Client: A glutamate on one helix of my target, a VRR-NUC domain protein from Bacillota, meets both a tyrosine and an arginine of my nanobody in the modelled complex.

The target is: MPRVKESEIEARLVRGVKALGGVAYKFVSPGNVGVPDRVVVLPGGRVIFVELKAEGGRLSPMQRQQLARLRRLGADACEVKSETGVARFLEECCNRLEGGDAQ

The starting nanobody is: EVQLVESGGGLVQPGGSLTLSCAASGFTFRNVSMAWYRQAPGKKRELVAGIFSDGYTLYMDSVKGRFTISRDNAKNSVYLQMNSLRAEDTAVYYCARIDYVDIVRGRLYRSWGQGTLVTVSS

Structure prediction before any mutation:
Amino acid sequence: MPRVKESEIEARLVRGVKALGGVAYKFVSPGNVGVPDRVVVLPGGRVIFVELKAEGGRLSPMQRQQLARLRRLGADACEVKSETGVARFLEECCNRLEGGDAQ
Amino acid sequence: EVQLVESGGGLVQPGGSLTLSCAASGFTFRNVSMAWYRQAPGKKRELVAGIFSDGYTLYMDSVKGRFTISRDNAKNSVYLQMNSLRAEDTAVYYCARIDYVDIVRGRLYRSWGQGTLVTVSS
Repeated sequence: MPRVKESEIEARLVRGVKALGGVAYKFVSPGNVGVPDRVVVLPGGRVIFVELKAEGGRLSPMQRQQLARLRRLGADACEVKSETGVARFLEECCNRLEGGDAQ
Repeated sequence: EVQLVESGGGLVQPGGSLTLSCAASGFTFRNVSMAWYRQAPGKKRELVAGIFSDGYTLYMDSVKGRFTISRDNAKNSVYLQMNSLRAEDTAVYYCARIDYVDIVRGRLYRSWGQGTLVTVSS
């Protein structure tokens, strides 16, 4: 079974988020190692920080710390691993949008 | 009115192949993403594969390399080629349209077909 590179996983996330009417911006914070790879913004204003990993990839200690910090501050932040992880993430986004939580 | 009609399900032996088809009508097919979902007995409905309006595809790891999703915009159809079928692939397969997100309300609309049964058994 061929392994999927992290860059391909990221491209699937970006395209999937776009198909849902959202955007997945590359997230960079100079001087702050381990920040999540992407900021996902969905219609209705929901913001989710996403750390992407290929199959077999692991969070570094700094990545784990950054995700935990974001969650403690009340932000939505998660790890999305492999193609299955992207598919599950997009399905959850669909479920949230289908629920009609806007305004 | 949106209509999605699945076909191609049936009984097949392990290792066999089936092609599922979904004929769509009542919307501008080329502008929307389509997907196949499945629901096995006693389980919740789960995504199998998706195909975006630009043709880009997404697969669950459990089917990658065995299943291929495709679309034909001229025929308003989406397909699922299923190869190397296993007993765990037994389920009702549903075609889904993932269309229109109301940006103001933050609302997505999904439409479902009635499903086609695939049984993989000796």

What surrounds that glutamate?

Consultant: Nothing here is measured; all structures and outcomes are computed predictions. Numbering runs sequentially along each chain, without an antibody scheme.

The glutamate is target E91, which hydrogen-bonds to framework Y37 and forms a salt bridge with CDR3 R110. The binder's CDR2 lies against the target helix carrying R12, R15, G16 and A19, while CDR3 reaches target P43 and L97.

Client: How does the binder fare with F52->Q and V101->F?

Consultant: F52 rests against target R15, G16 and A19, while V101 has no steady partner. The variant underperforms the start by a wide margin in silico, with no reliable pose. Glutamine probably covers those small helix residues poorly, though either mutation could be responsible.

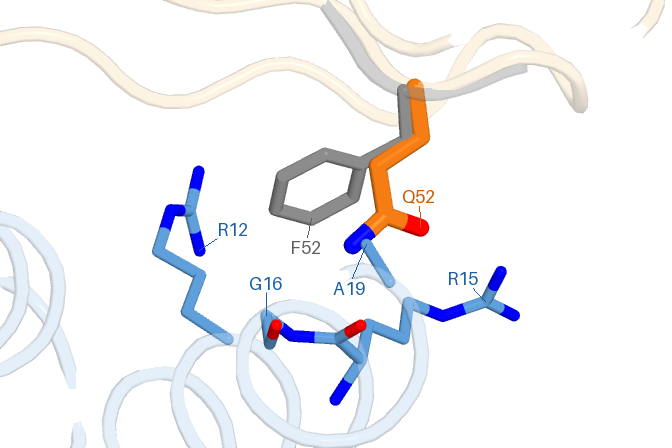
F52->Q near target R12, R15, G16 and A19, with the old side chain gray, the new one orange and target residues blue. Throughout, dashed lines are the polar contacts of just the one model drawn; the text follows the consensus of the predictions, so the two can differ.

Client: What about F52->D with R105->V?

Consultant: The same ring goes, along with R105's faint contact with target D101. Predicted performance falls far below the start, and no convincing complex forms. Both polar replacements fit a need for hydrophobic surface at 52, but neither is tested alone.

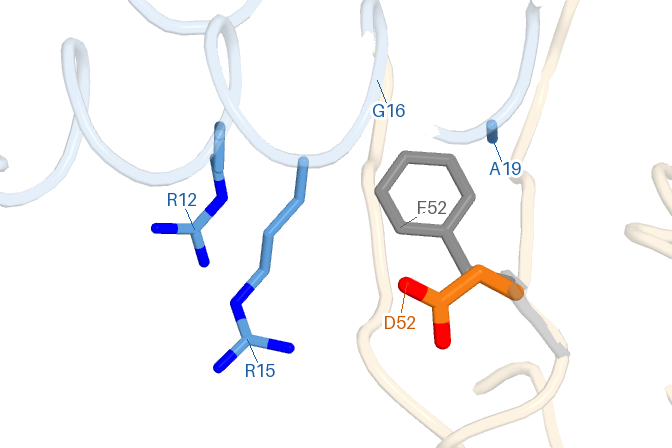
F52->D beside target R12, R15, G16 and A19.

Client: And I98->L with V104->L?

Consultant: In CDR3, I98 grazes target L20 and V104 grazes target Q103. This variant is about level with the start, which remains the running best. Binder L98 brushes target C94, and L104 has no steady contact. Conservative changes at marginal contacts apparently matter little here.

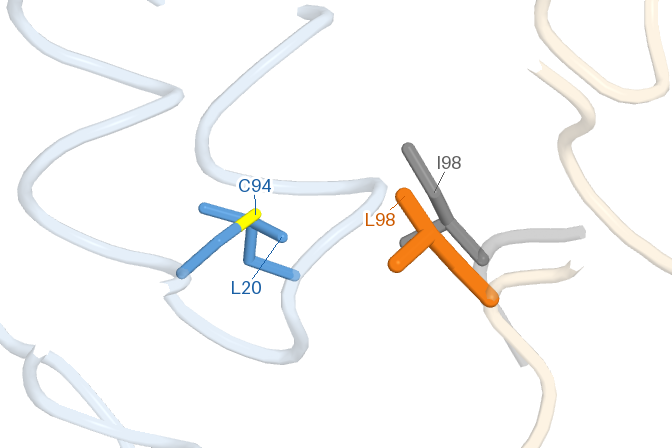
I98->L with target L20 and C94.

Client: What do I103->E and L108->T do?

Consultant: I103 sits on target P43, and L108 meets target L97 through packing and a backbone hydrogen bond. The pair underperforms heavily, leaving the pose uncertain. A charge and a short polar side chain likely suit this hydrophobic patch poorly.

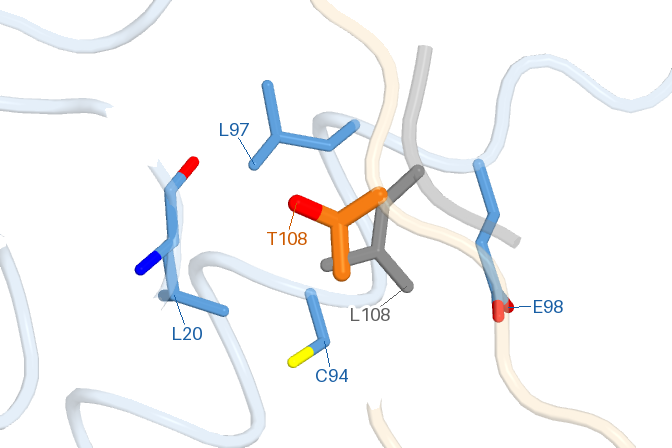
L108->T among target L20, C94, L97 and E98.

Client: In CDR2, how about D54->N and L58->N?

Consultant: D54 forms a salt bridge with target R15, and L58 lies against target R12 and A87. The start far outperforms this variant, which has no dependable placement. Losing the charge pair, the hydrophobic packing or both could explain it.

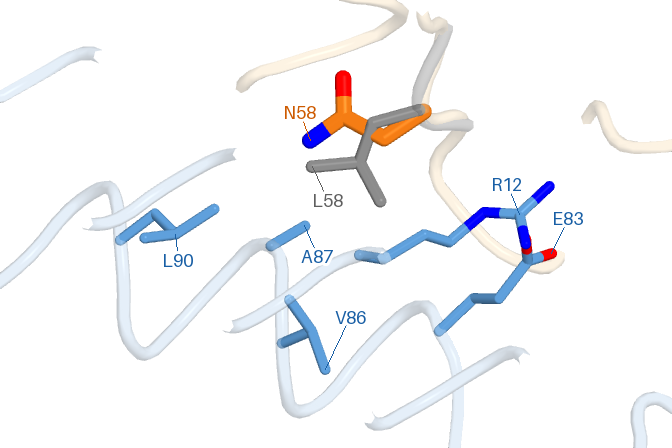
L58->N near target R12, E83, V86, A87 and L90.

Client: And Y56->R with R105->K?

Consultant: Y56 leans on target R12 and R15, while R105 skims target D101. The result is far worse in silico, without a trustworthy pose. An arginine facing two target arginines plausibly brings repulsion.

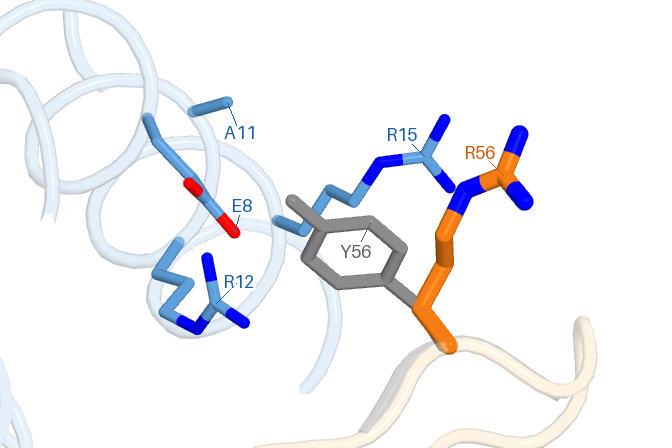
Y56->R beside target E8, A11, R12 and R15.

Client: What happens with G106->V and R107->V?

Consultant: Both make light contacts, G106 with target P43, G44 and L97, and R107 with target L97 and G100. The variant underperforms badly and finds no clear pose. Such slight contacts hardly explain that; perhaps branched valines restrict the loop's turn.

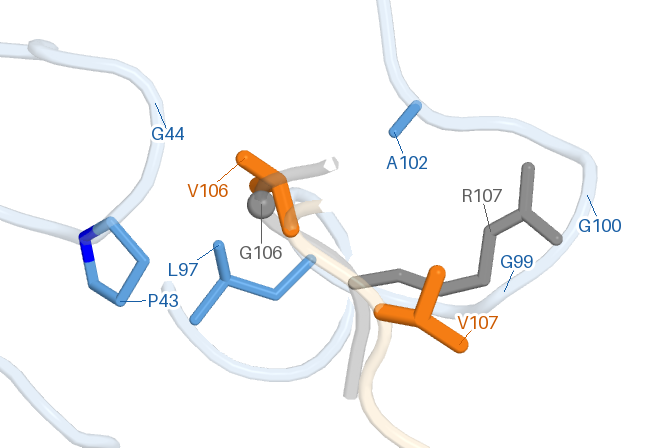
G106->V and R107->V near target P43, G44, L97 and G100.

Client: How about R105->Y with R110->K?

Consultant: R105 only brushes target D101, but R110 bridges target E91 and E98 and hydrogen-bonds to target N95. This falls far behind the start, with its placement unresolved. Lysine keeps the charge, so arginine's broad, branched tip may be what matters, although the change at 105 could contribute.

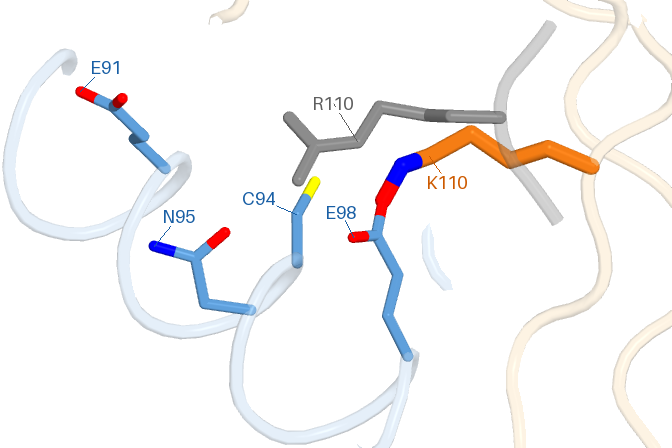
R110->K facing target E91, C94, N95 and E98.

Client: And G106->V paired with L108->E?

Consultant: G106 lies lightly by target P43, G44 and L97, and L108 holds against that same leucine. The start outperforms this pair by a long way. No credible pose emerges. Charge on a hydrophobic patch is a likely cost, but so is losing the flexible glycine.

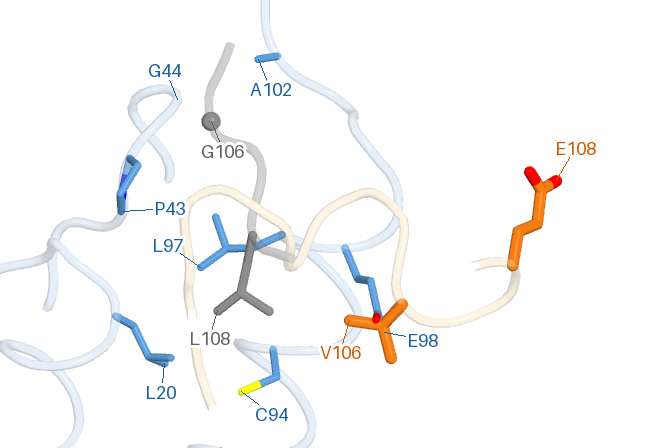
G106->V and L108->E near target P43, G44, C94, L97 and E98.

Client: What about Y56->V with I103->Y?

Consultant: Y56 contacts target R12 and R15, and I103 contacts target P43. This variant outperforms the start in silico and becomes the running best. V56 keeps target R12, while Y103 covers target G21 and P43 and hydrogen-bonds to the G21 backbone. Binder L108 also gains target C94, and the Y59 backbone bonds to target T84. Tyrosine's reach may drive the gain, but neither mutation is isolated.

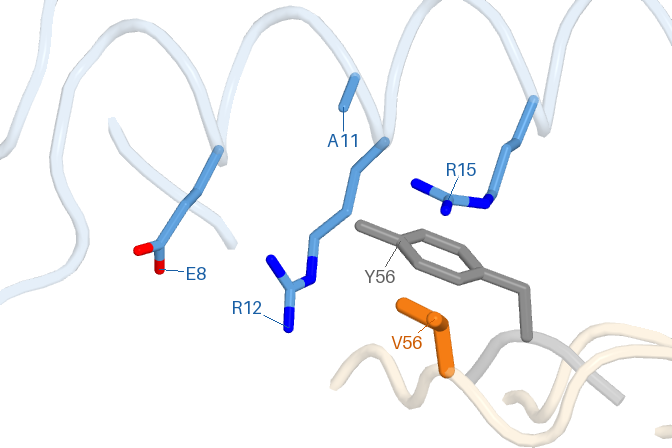
Y56->V beside target E8, A11, R12 and R15.

Client: With those carried forward, what do S33->Y and Y109->R do?

Consultant: S33, in CDR1, just reaches target A19, and Y109 has no stable contact. Together the mutations outperform the running best, so both are kept. Y33 presses on target A19, and R109 grazes target E98. Binder I98 now packs against target L20, R110 against target C94, and Y103 pairs backbones with target G44, though Y59's bond goes. The benefit may come from a generally closer fit.

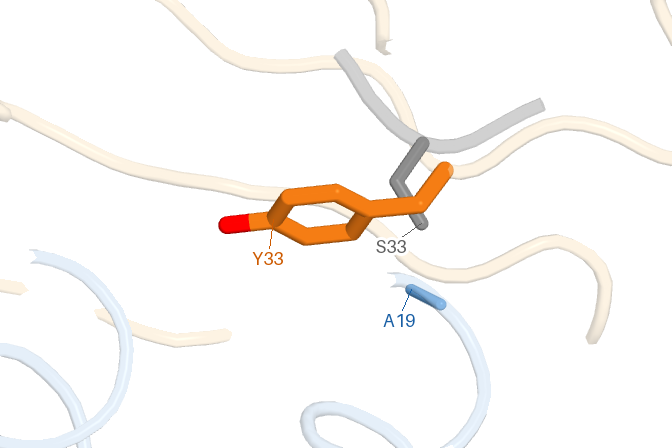
S33->Y next to target A19.

Client: And Y103->R with R109->S?

Consultant: Y103 covers target G21 and P43 and bonds to target G44, while R109 skims target E98. The variant underperforms the running best. R103 scarcely meets those loop residues, S109 still skims E98, and the new packing by I98 and R110 disappears. A ring probably fits these loops better than a flexible, charged chain.

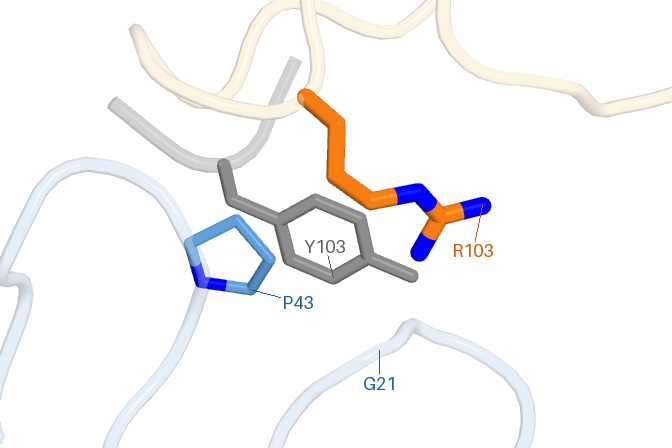
Y103->R beside target G21 and P43.

Client: How do D54->E and V101->W compare?

Consultant: D54 pairs with target R15, and V101 now rests on target P43. The running best outperforms this variant. E54 keeps the salt bridge, and W101 reaches target P43 and L97, but Y103 loses its packing and its bond to target G44. The bulky tryptophan may displace that tyrosine.

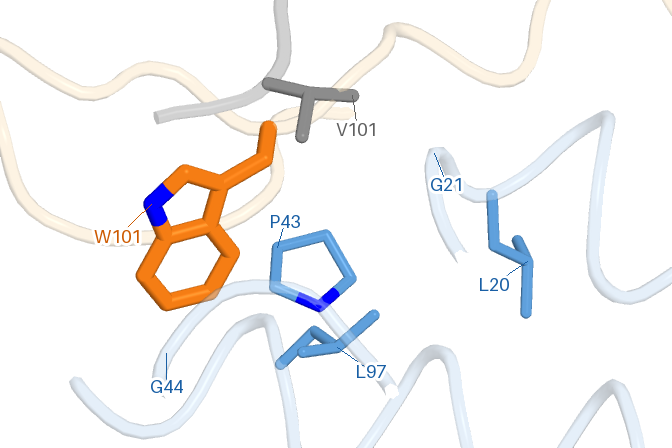
V101->W among target L20, G21, P43, G44 and L97.

Client: What about Y33->H and V104->L?

Consultant: Y33 lies on target A19, and V104 lightly touches target G44. In silico, the pair underperforms sharply. H33 keeps A19 and bonds to its backbone, while L104 pairs backbones with G44. However, binder L47, F52 and L58 lose their packing on target A87, R15 and R12, respectively. New hydrogen bonds apparently do not repay those losses.

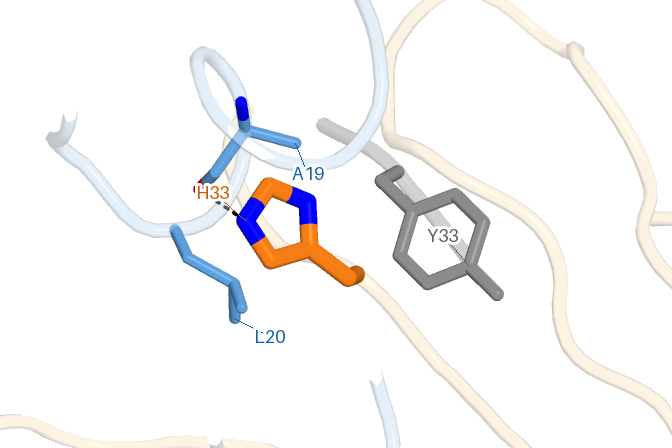
Y33->H near target A19 and L20.

Client: And R105->Q with R110->F?

Consultant: R105 brushes target G44 and A102, while R110 engages target E91, C94, N95 and E98. This lands far below the running best. Q105 has no steady partner, F110 merely leans on E98, and the pose shifts, separating binder Y37 from target E91. Alongside the lysine variant, this suggests R110 is an anchor, though both variants also change 105.

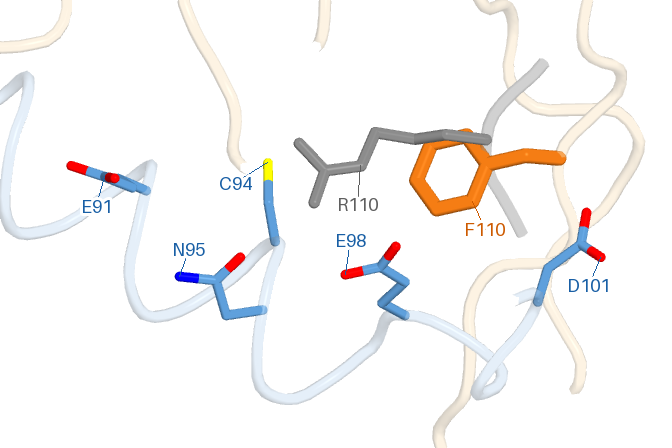
R110->F facing target E91, C94, N95 and E98.

Client: What comes of V101->M and R107->F?

Consultant: V101 touches target P43. R107 now lies against target G100 and A102, bonding to the G100 backbone. The variant underperforms by a large margin. M101 makes no lasting contact, F107 only grazes target L97 and D101, and Y103 loses its bond to target G44. A phenyl ring cannot replace arginine's hydrogen bond, which may loosen CDR3.

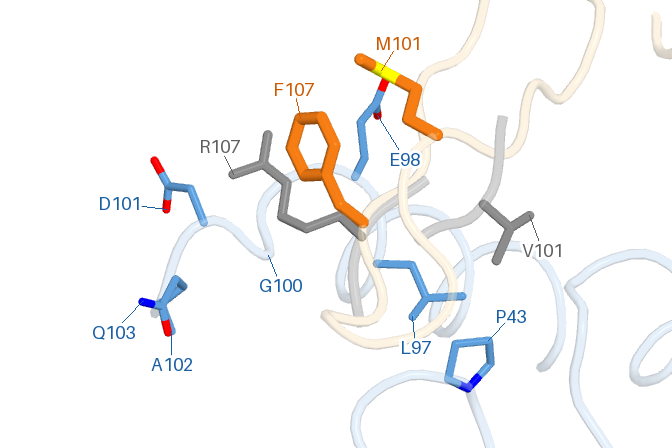
R107->F and V101->M near target P43, L97, G100, D101 and A102.

Client: How about R107->N with L108->D?

Consultant: R107 holds target G100 and A102, and L108 spans target C94, L97 and E98. The predicted drop from the running best is steep. N107 loses steady contact, D108 hardly reaches E98, and binder I98, V101 and Y103 all shed packing. As with threonine and glutamate, a polar residue at 108 seems unsuitable, although each comes with a second mutation.

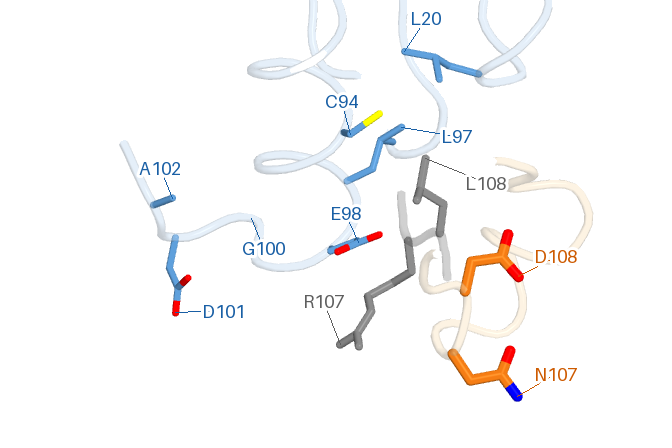
L108->D and R107->N near target C94, L97, E98, G100 and A102.

Client: And V56->Y with V101->I?

Consultant: In the running best, V56 contacts target R12 and R15, and V101 contacts target P43. This variant outperforms it and takes its place. Y56 bonds to the target R12 backbone and packs against R12, R15, G16 and L90, while I101 has no steady contact. Binder F52 moves from target R15 to A19 and L20, Y33 leaves target A19, and L47 trades target A87 for E91. The restored tyrosine now spans two helices, so its value probably depends on the surrounding residues, though the change at 101 may share the credit.

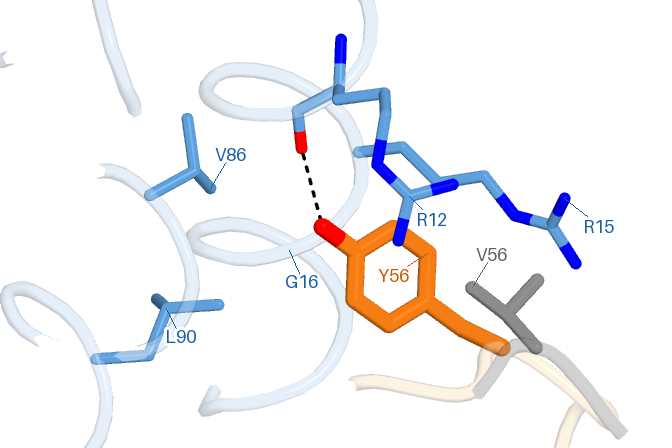
V56->Y among target R12, R15, G16, V86 and L90.

Client: Which design is best overall?

Consultant: That last variant, which far outperforms the start in silico and has a confidently predicted interface. It carries S33->Y, V101->I, I103->Y and Y109->R, with position 56 back to tyrosine.

Its sequence is: EVQLVESGGGLVQPGGSLTLSCAASGFTFRNVYMAWYRQAPGKKRELVAGIFSDGYTLYMDSVKGRFTISRDNAKNSVYLQMNSLRAEDTAVYYCARIDYIDYVRGRLRRSWGQGTLVTVSS

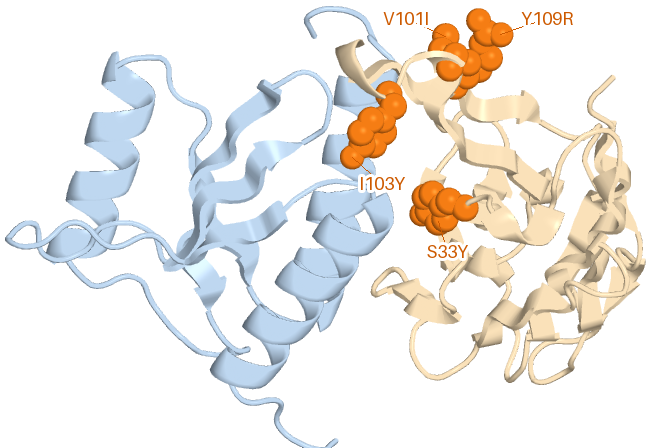
The whole final complex, with the target pale blue, the binder pale orange and side chains that differ from the start as orange spheres.

Client: What does this target want from a binder?

Consultant: The predictions favor aromatic residues at binder 52 and 56 against the target helix running from R12 to L20, an aspartate at 54 opposite target R15, and a leucine at 58 on target A87 and L90. The framework contributes too, with Y37, L47 and M60 around target E91, and D61 and K64 pairing with target R88 and E83.

In CDR3, they favor tyrosine at 103 over target G21 and P43, leucine at 108 on target C94 and L97, and arginine at 110 between target E91 and E98. Keeping G106 and R107 also looks prudent.

They disfavor polar replacements at 52, 58 and 108, positive charge at 56, either charge at 103, histidine at 33 and large side chains at 101. Because the mutations come in pairs, each of these preferences remains an inference.